# Fitting a nanobody to a DUF3888 protein

How does a binder grip a surface where charged side chains lie among hydrophobic ones? Covering a leucine or phenylalanine is usually favorable, but covering a carboxylate strips away water that polar partners must replace. This site on a DUF3888 domain-containing protein from Bacillales poses both problems at once. All structures and outcomes here are computed predictions, with nothing measured.

Target sequence: MGQEILEATKTYYGESRLFDSERVIDIVRDEFDDKYDITVQIVTFEGPRMPPYGFDTITLRVPGFEVIKYEHKDVSDITKLPLEAN

Starting nanobody: QVQLQESGGGLVQAGDSLRLSCAASGRTSSIYYVGWFRQAPGKEREFVAGINWSSGRTHYADFVKGRFTISRDNVKNTVYLQMNSLKPEDTAVYYCAAVDESSASRYARSWDYWGQGTQVTVSS

Folding the sequences together gives this model.
């Protein structure tokens, strides 16, 4: 899934972004076939843990990993982001 | 793989300028982001400035903004740090570091390649 998230962010931003702290926040079965919509939340960075920061929510349809929805929120304060500790 | 080589360090007086260079060689097409760090004796290494290779956008640590300028030369695969109005507090070993695009997805706090460092000494 990491590569699929990377491709989605490249498409949204028009350039590469670093991301981490990915988490699945929703899984919904598509009512019309045997596919699932998976909603993933990530934190994005321009450089390693460097601004500008994004708090992005991506819905991917599986199998195939089509991006159904991309939501972006600018965040100015890194301490307000749900970053995964190590 | 990528190799980074810093140059341009030296001994200068307070108020002087220096330009550091970071030359990249090897598989440089995978470089995404380049930064400068410094480490003074007895202190932890700290971020100075960074540049996004694809967009050219820059970011500076608060303590050096206005005095230092990061730039790049796309033809020479080289990143520069122009340091003006140098202070004794800027005395440190300066390192360049780069992020490989292939490692970007999971650990946005990692720098993949590091140079050997170049010493900058600013006397009062």
């Amino acid at each position: 899934m990491g590569q699929e998230i990377l491709e989605a962010t490249k498409t949204y931003y028009g350039e590469s972004r670093l991301f981490d702290s990915e988490r699945v926040i929703d899984i919904v079965r598509d009512e019309f076939d045997d596919k699932y919509d998976i909603t993933v939340q990530i934190v994005t960075f321009e450089g390693p843990r460097m601004p500008p920061y994004g708090f992005d929510t991506i819905t991917l349809r599986v199998p195939g990993f089509e991006v159904i929805k991309y939501e972006h929120k600018d965040v100015s304060d890194i301490t307000k982001l749900p970053l995964e500790a190590n | 793989q990528v190799q980074l080589q810093e140059s341009g360090g030296g001994l200068v007086q307070a108020g002087d300028s220096l330009r550091l260079s970071c030359a990249a060689s090897g598989r440089t097409s995978s470089i995404y982001y380049v930064g400068w760090f410094r480490q003074a004796p007895g202190k932890e290494r700290e971020f100075v400035a960074g540049i996004n290779w694809s967009s050219g956008r820059t970011h500076y640590a608060d303590f050096v903004k206005g005095r230092f300028t990061i730039s790049r030369d796309n033809v020479k695969n080289t990143v520069y740090l122009q340091m003006n109005s140098l202070k004794p507090e800027d005395t440190a070993v300066y390192y360049c570091a780069a992020v490989d695009e292939s490692s970007a997805s999971r650990y946005a706090r990692s720098w993949d390649y590091w140079g050997q460092g170049t010493q900058v000494t600013v006397s009062s």

At the start, the binder's CDR1 and CDR2 loops surround target E46 with Y32, Y33, N52 and R57. In CDR3, V99 and W111 rest against target P48, while framework residue F47 meets target M50. Each mutant is compared with its parent, the best design so far, and its mutations are kept only if it becomes the new parent.

## CDR1 and CDR2 around target E46

What is the expected effect of Y32H on binding? It is expected to enhance binding. In CDR1, Y32 hydrogen-bonds to the backbone of target S16 and E46. Histidine keeps only the E46 bond, but still lies against target S16 and L18. Elsewhere, binder R57 no longer sits near target R17, so relief of charge repulsion may contribute. This mutant becomes the parent.

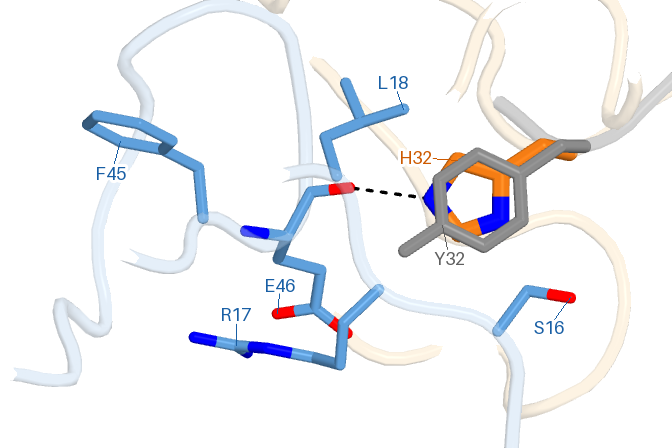
Y32H, with the old side chain in gray, the new one in orange, and target S16, R17, L18, F45 and E46 in blue. Each close-up shows one of several predicted models, with close polar atoms joined by dashes; the discussion ignores those that don't recur across predictions.

If N52D were made, would binding suffer? Yes, severely, according to the prediction. In CDR2, N52 hydrogen-bonds to target E46. The mutant has no reliable modelled placement, but aspartate lacks the amide's donor group and would probably set one negative charge against another.

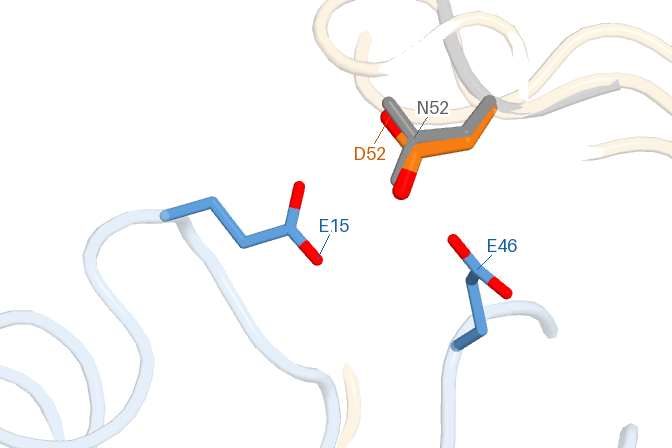
N52D laid onto the parent's pose, beside target E15 and E46.

With Y33W, N52Y and A108F, is binding tightened or loosened? Greatly loosened, by the look of the prediction. Binder Y33 and N52 both touch target E46, and A108 in CDR3 nestles against target L18, F19, D20 and F45. Three larger side chains may overcrowd these spaces, though no dependable structure emerges to single one out.

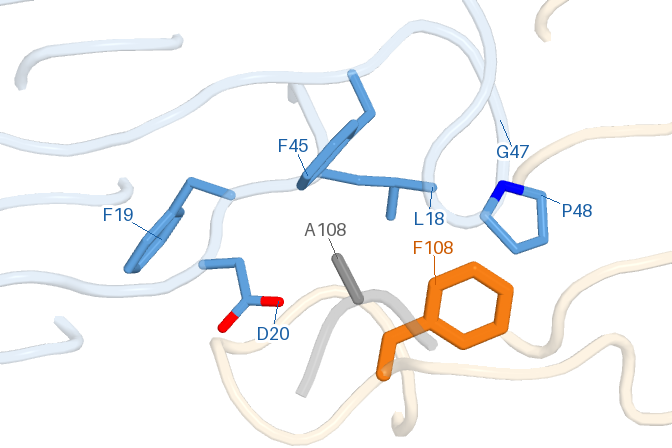
A108F among target L18, F19, D20 and F45.

## CDR3 along the target's L18 to D20 strand

Can Y107W with A108Y be regarded as beneficial? No, the pair is predicted to be detrimental. Binder Y107 only grazes target F19, whereas A108 is closely surrounded. The mutant cannot be placed with confidence, so crowding by a ring at 108 remains a guess, albeit one that also fits the previous mutant.

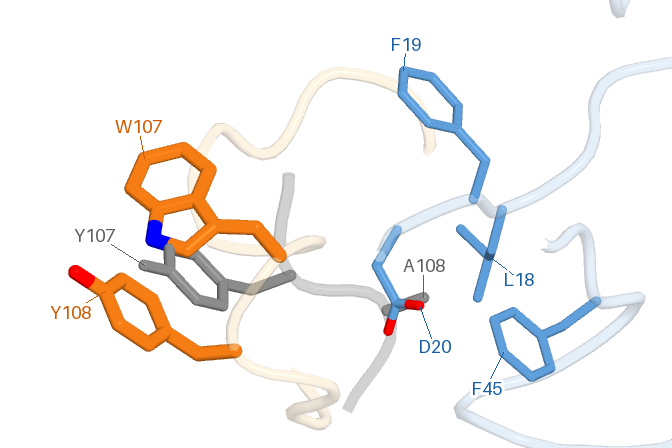
A108Y and Y107W laid onto the parent's pose, near target L18, F19, D20 and F45.

What should Y33F, R106K and R109Q do to binding? They are expected to diminish it sharply. In the parent, R106 forms a salt bridge with target E22, and R109 with target D20. Glutamine removes one charge, lysine shortens the other's reach, and phenylalanine drops the hydroxyl at 33. Without a trustworthy pose, these costs cannot be separated.

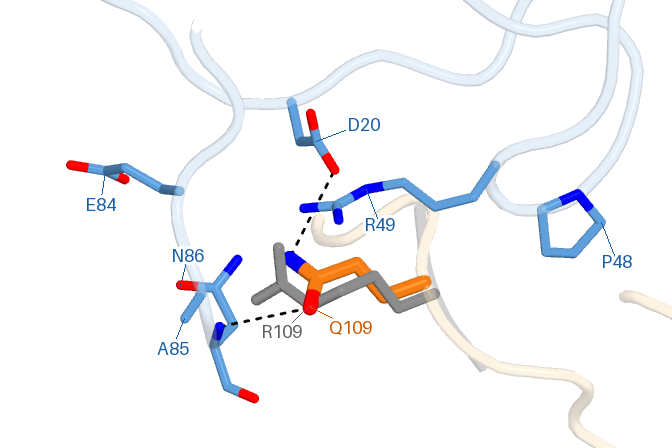
R109Q with target D20, P48, R49 and N86.

Would binding suffer under R106M, Y107I and R109P? No, predicted binding actually improves. Both salt bridges go, and the binder shifts. M106 lies across target L6, S16, R17 and L18 and forms a backbone hydrogen bond with target F19. I107 meets target G2, L6 and F19, while P109 covers target L18, F19, D20 and P48. Binder S103 also gains a hydrogen bond to target Q3.

Covering hydrophobic surface plausibly outweighs the lost ion pairs, and removing R109 ends a close approach to the like-charged target R49. The credit belongs to the three mutations as a group, and all pass into the new parent.

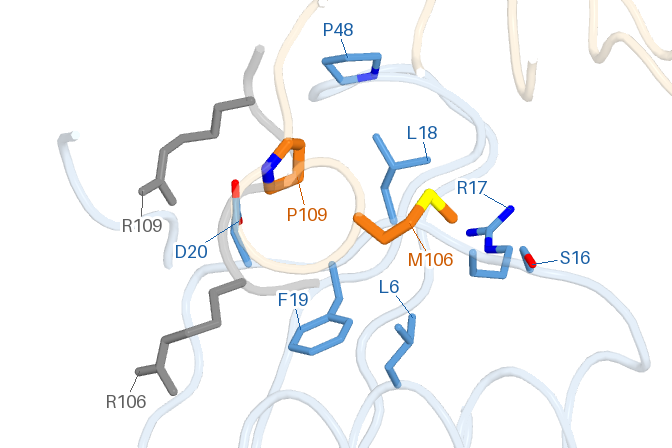
R109P and R106M, with the old binder laid onto the new pose, against target L6, L18, F19, D20 and P48.

Do N52S and M106L tighten or loosen binding? They loosen it greatly, as modelled. S52 still touches target E46 but makes no hydrogen bond to it. L106 keeps the backbone bond and target L6 and L18, yet loses target S16 and R17. Both replacements seem to lack reach, and either could be responsible.

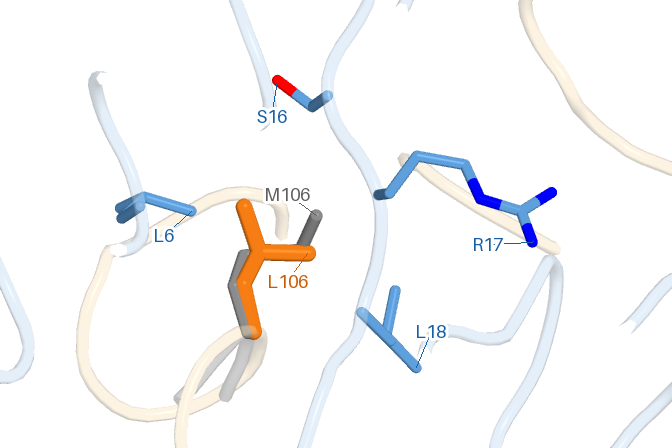
M106L beside target L6, S16, R17 and L18.

## The acidic residues across the site

Can Y33F, R57N and S103A be counted as helpful? No, they are computed to be highly detrimental. N57 hydrogen-bonds to target E46, but arginine's salt bridges with target E15 and E46 are gone. A103 cannot keep serine's bond to target Q3. F33 adds contact with target M50, apparently too little to repay these polar losses.

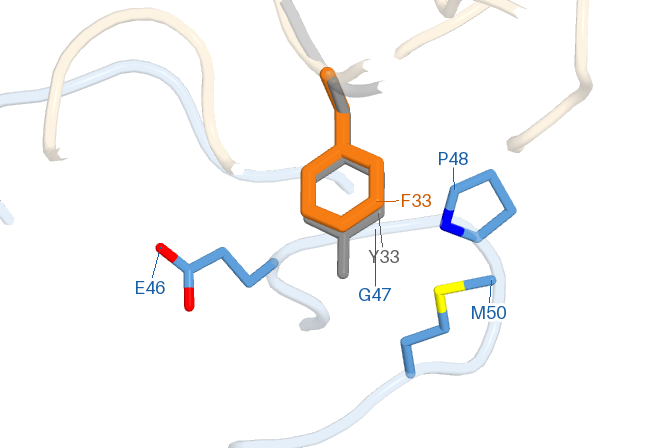
Y33F next to target E46, G47, P48 and M50.

What effect is expected from S55Y and A108R? They are expected to enhance binding. Both parent residues hardly reach the target. Y55 now leans on target E15, while R108 lies against target D20, forms a salt bridge with target E22 and bonds backbone to backbone with target F19. The earlier shift had left position 108 less enclosed, which may be why a large residue now fits. Both mutations join the parent.

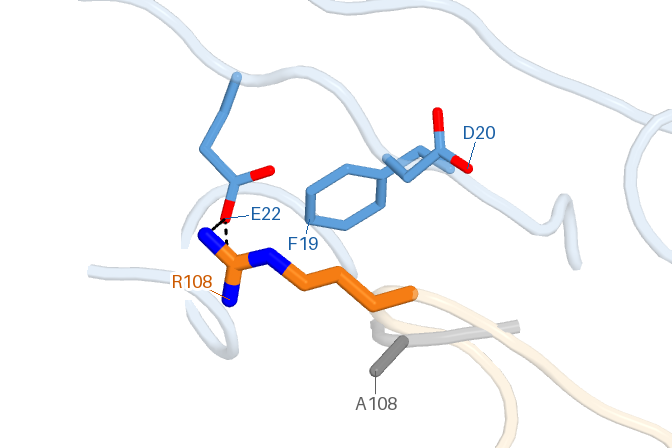
A108R with target F19, D20 and E22.

## Around target P48 and F19

If V99A and I107V were made, would binding suffer? Yes, the predicted loss is large. Binder V99 touches target P48, and I107 touches target G2 and F19. Trimming both probably leaves gaps in the hydrophobic packing, although no reliable pose is available to show them.

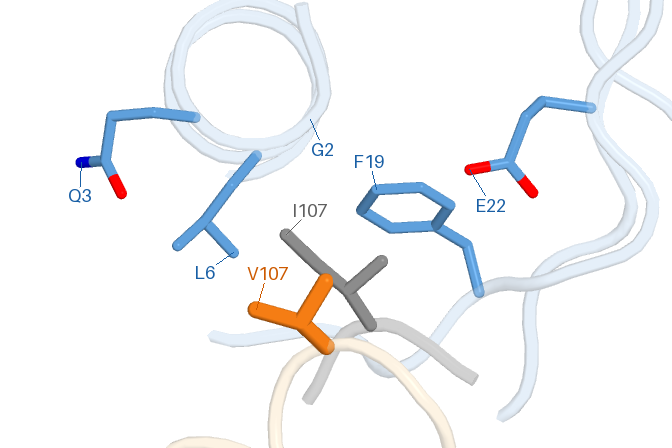
I107V near target G2, Q3, L6 and F19.

With R57H, V99M and S110V, is binding tighter or looser? Far looser, the prediction suggests, with no settled pose. Histidine is short and mostly neutral, a poor substitute for an arginine bridging target E15 and E46. The other two mutations add bulk near target P48, which S110 only brushes, and may share the blame.

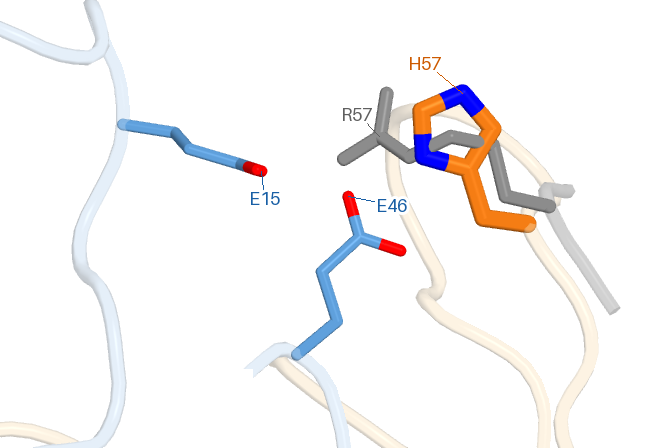
R57H facing target E15 and E46.

Are Y33E, R108G and P109N beneficial for engaging the target? No, they are predicted to be very harmful, and the mutant's placement is uncertain. Y33E puts an acid where a ring covers target E46, G47 and M50. Glycine cannot form the salt bridge to target E22, and asparagine is a polar replacement for the proline against target L18 and P48. Any of these could hurt.

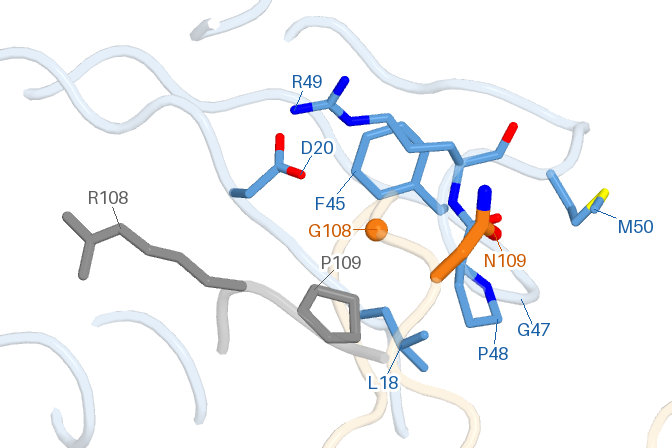
P109N and R108G laid onto the parent's pose, near target L18, D20, P48 and R49.

## Charge pairs at target E15, E46 and D20

What is the expected effect of R57K alone? It is expected to diminish binding greatly. Lysine keeps the salt bridge to target E46, loses the one to target E15 and sits near the positive target R17. Binder H32 and N52 also lose their hydrogen bonds to target E46. Charge alone appears insufficient: arginine's broad guanidinium group can span two acids and may steady the neighboring bonds.

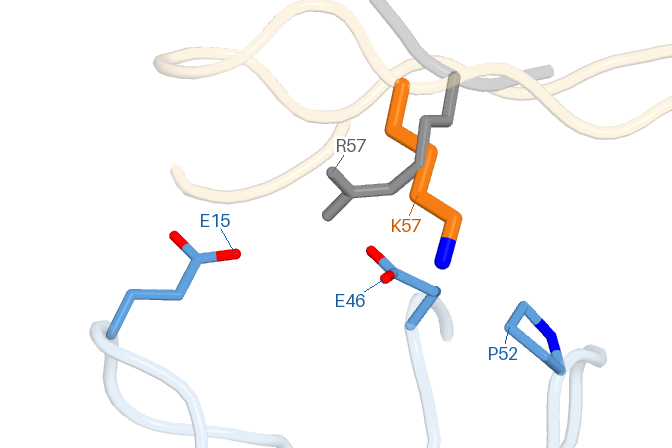
R57K with target E15, E46 and P52.

Would binding suffer if P109R restored the original arginine? Yes, it is predicted to suffer. R109 regains its salt bridge with target D20, but gives up target L18 and P48 and approaches the positive target R49. Next door, binder R108 loses its contacts with target F19, D20 and E22. Proline therefore seems useful both for packing and for holding its neighbor in place.

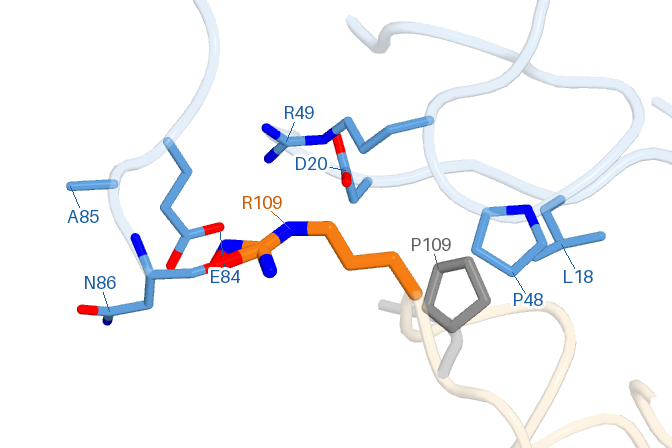
P109R among target L18, D20, P48, R49 and N86.

## CDR3 at the target's N-terminal helix

Do the reversions M106R and I107Y tighten or loosen binding? They loosen predicted binding by a wide margin. R106 scarcely reaches target F19, losing methionine's packing and backbone bond, and Y107 only skims target F19 through E22. Binder S103 and R108 lose hydrogen bonds too, although R108 gains a salt bridge to target E84. This supports the inference that the patch prefers aliphatic side chains.

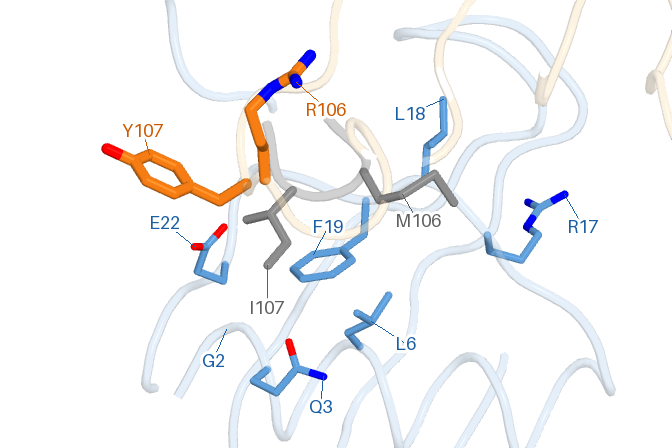
I107Y and M106R beside target G2, L6, L18, F19 and E22.

Can Y33A, R57K and S103G be regarded as beneficial? No, the computed effect is strongly detrimental, and no dependable pose results. R57K is already costly alone. Removing the ring beside target E46 and the hydroxyl that bonds to target Q3 brings no rescue, though their own costs are unknown.

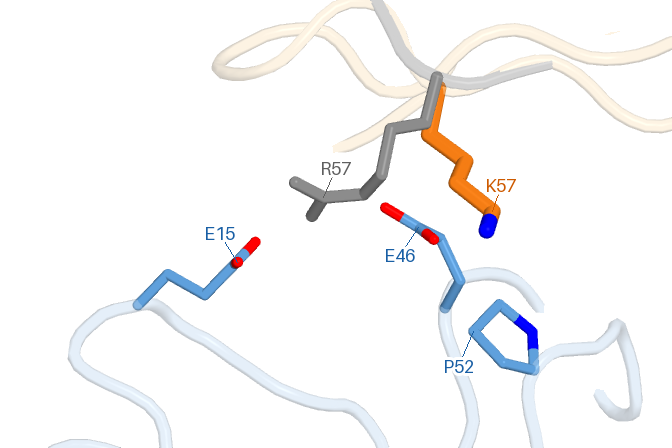
R57K laid onto the parent's pose, by target E15, E46 and P52.

How are Y33F, S103R and M106Q expected to affect binding? They are expected to weaken it markedly. F33 loses target M50, R103 finds no stable partner, and Q106 merely grazes target L6 and F19. Binder R108 also loses its bonds to target F19 and E22. Glutamine is about as long as methionine, so its polarity may be at fault, but this mutant does not isolate it.

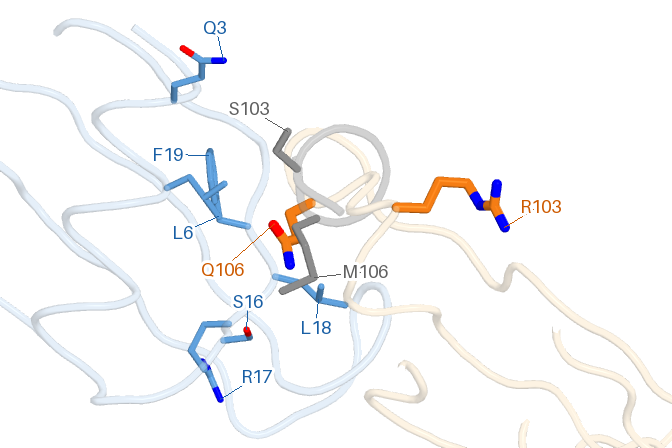
M106Q and S103R with target Q3, L6, L18 and F19.

## The target loop from E46 to P51

If Y33M and Y55M were made, would binding suffer? Yes, heavily, in the prediction. M33 touches the same target residues as tyrosine, E46, G47 and M50, while M55 nearly loses target E15. Binder H59 leaves target P51, and binder W111 gains target M50. Flat rings may fit better than flexible chains, but these contacts do not fully explain so large a loss.

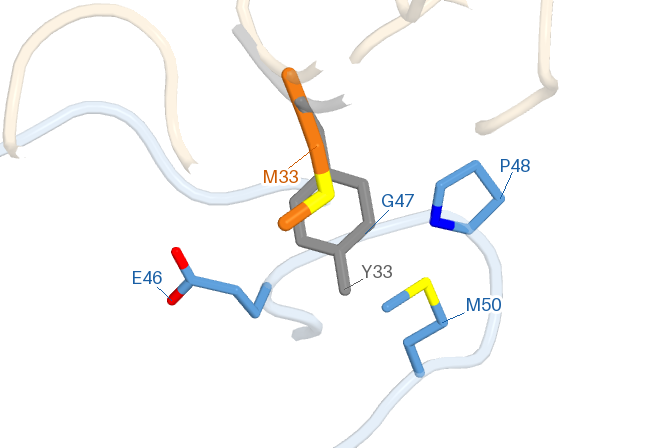
Y33M against target E46, G47, P48 and M50.

With Y33I, I107Y and S110G, is binding tightened or loosened? Loosened, going by the prediction. I33 retains tyrosine's partners, Y107 lies against target G2, L6 and F19, and G110 remains at the edge of target P48. The cost may lie elsewhere, since binder S103 loses its bond to target Q3 and binder R57 its packing on target E46. Other contacts are gained, so the cause is unclear.

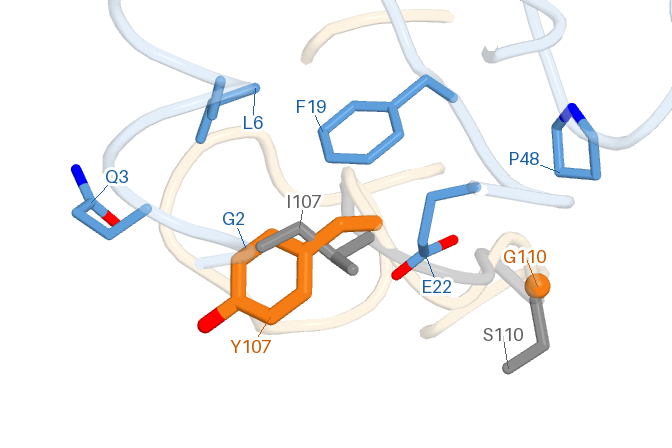
I107Y and S110G near target G2, L6, F19 and P48.

## The whole interface

The best design carries Y32H, S55Y, R106M, Y107I, A108R and R109P. It is predicted to bind far better than the starting nanobody, and its interface is modelled with confidence.

Final sequence: QVQLQESGGGLVQAGDSLRLSCAASGRTSSIHYVGWFRQAPGKEREFVAGINWSYGRTHYADFVKGRFTISRDNVKNTVYLQMNSLKPEDTAVYYCAAVDESSASMIRPSWDYWGQGTQVTVSS

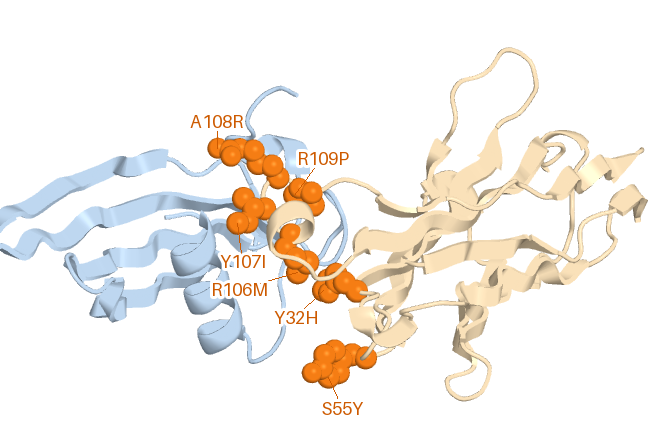
The final complex, with the target in pale blue, the binder in pale orange and the side chains that differ from the start as orange spheres.

What does this target want from a binder? Around target E46, the predictions favor well-placed hydrogen-bond donors: binder H32 for its backbone, N52 for its side chain, and R57 to bridge it with target E15. They also favor keeping tyrosines at binder 33 and 55, although neither position is tested alone. Binder V99 and W111 cover target P48, and binder F47 covers target M50.

Along the target's helix and strand, the predictions favor a CDR3 that combines hydrophobic packing with backbone hydrogen bonds to target F19. That means a long nonpolar M106, an aliphatic I107 and a rigid P109, with S103 reaching target Q3 and R108 reaching target E22.

The clearest things to avoid are aspartate at binder 52, lysine at 57 and arginine at 109, each predicted to weaken binding on its own. Combined mutants also argue against polar residues at 106, trimming 99 and 107 together, and large rings at 108 while that position is tightly enclosed.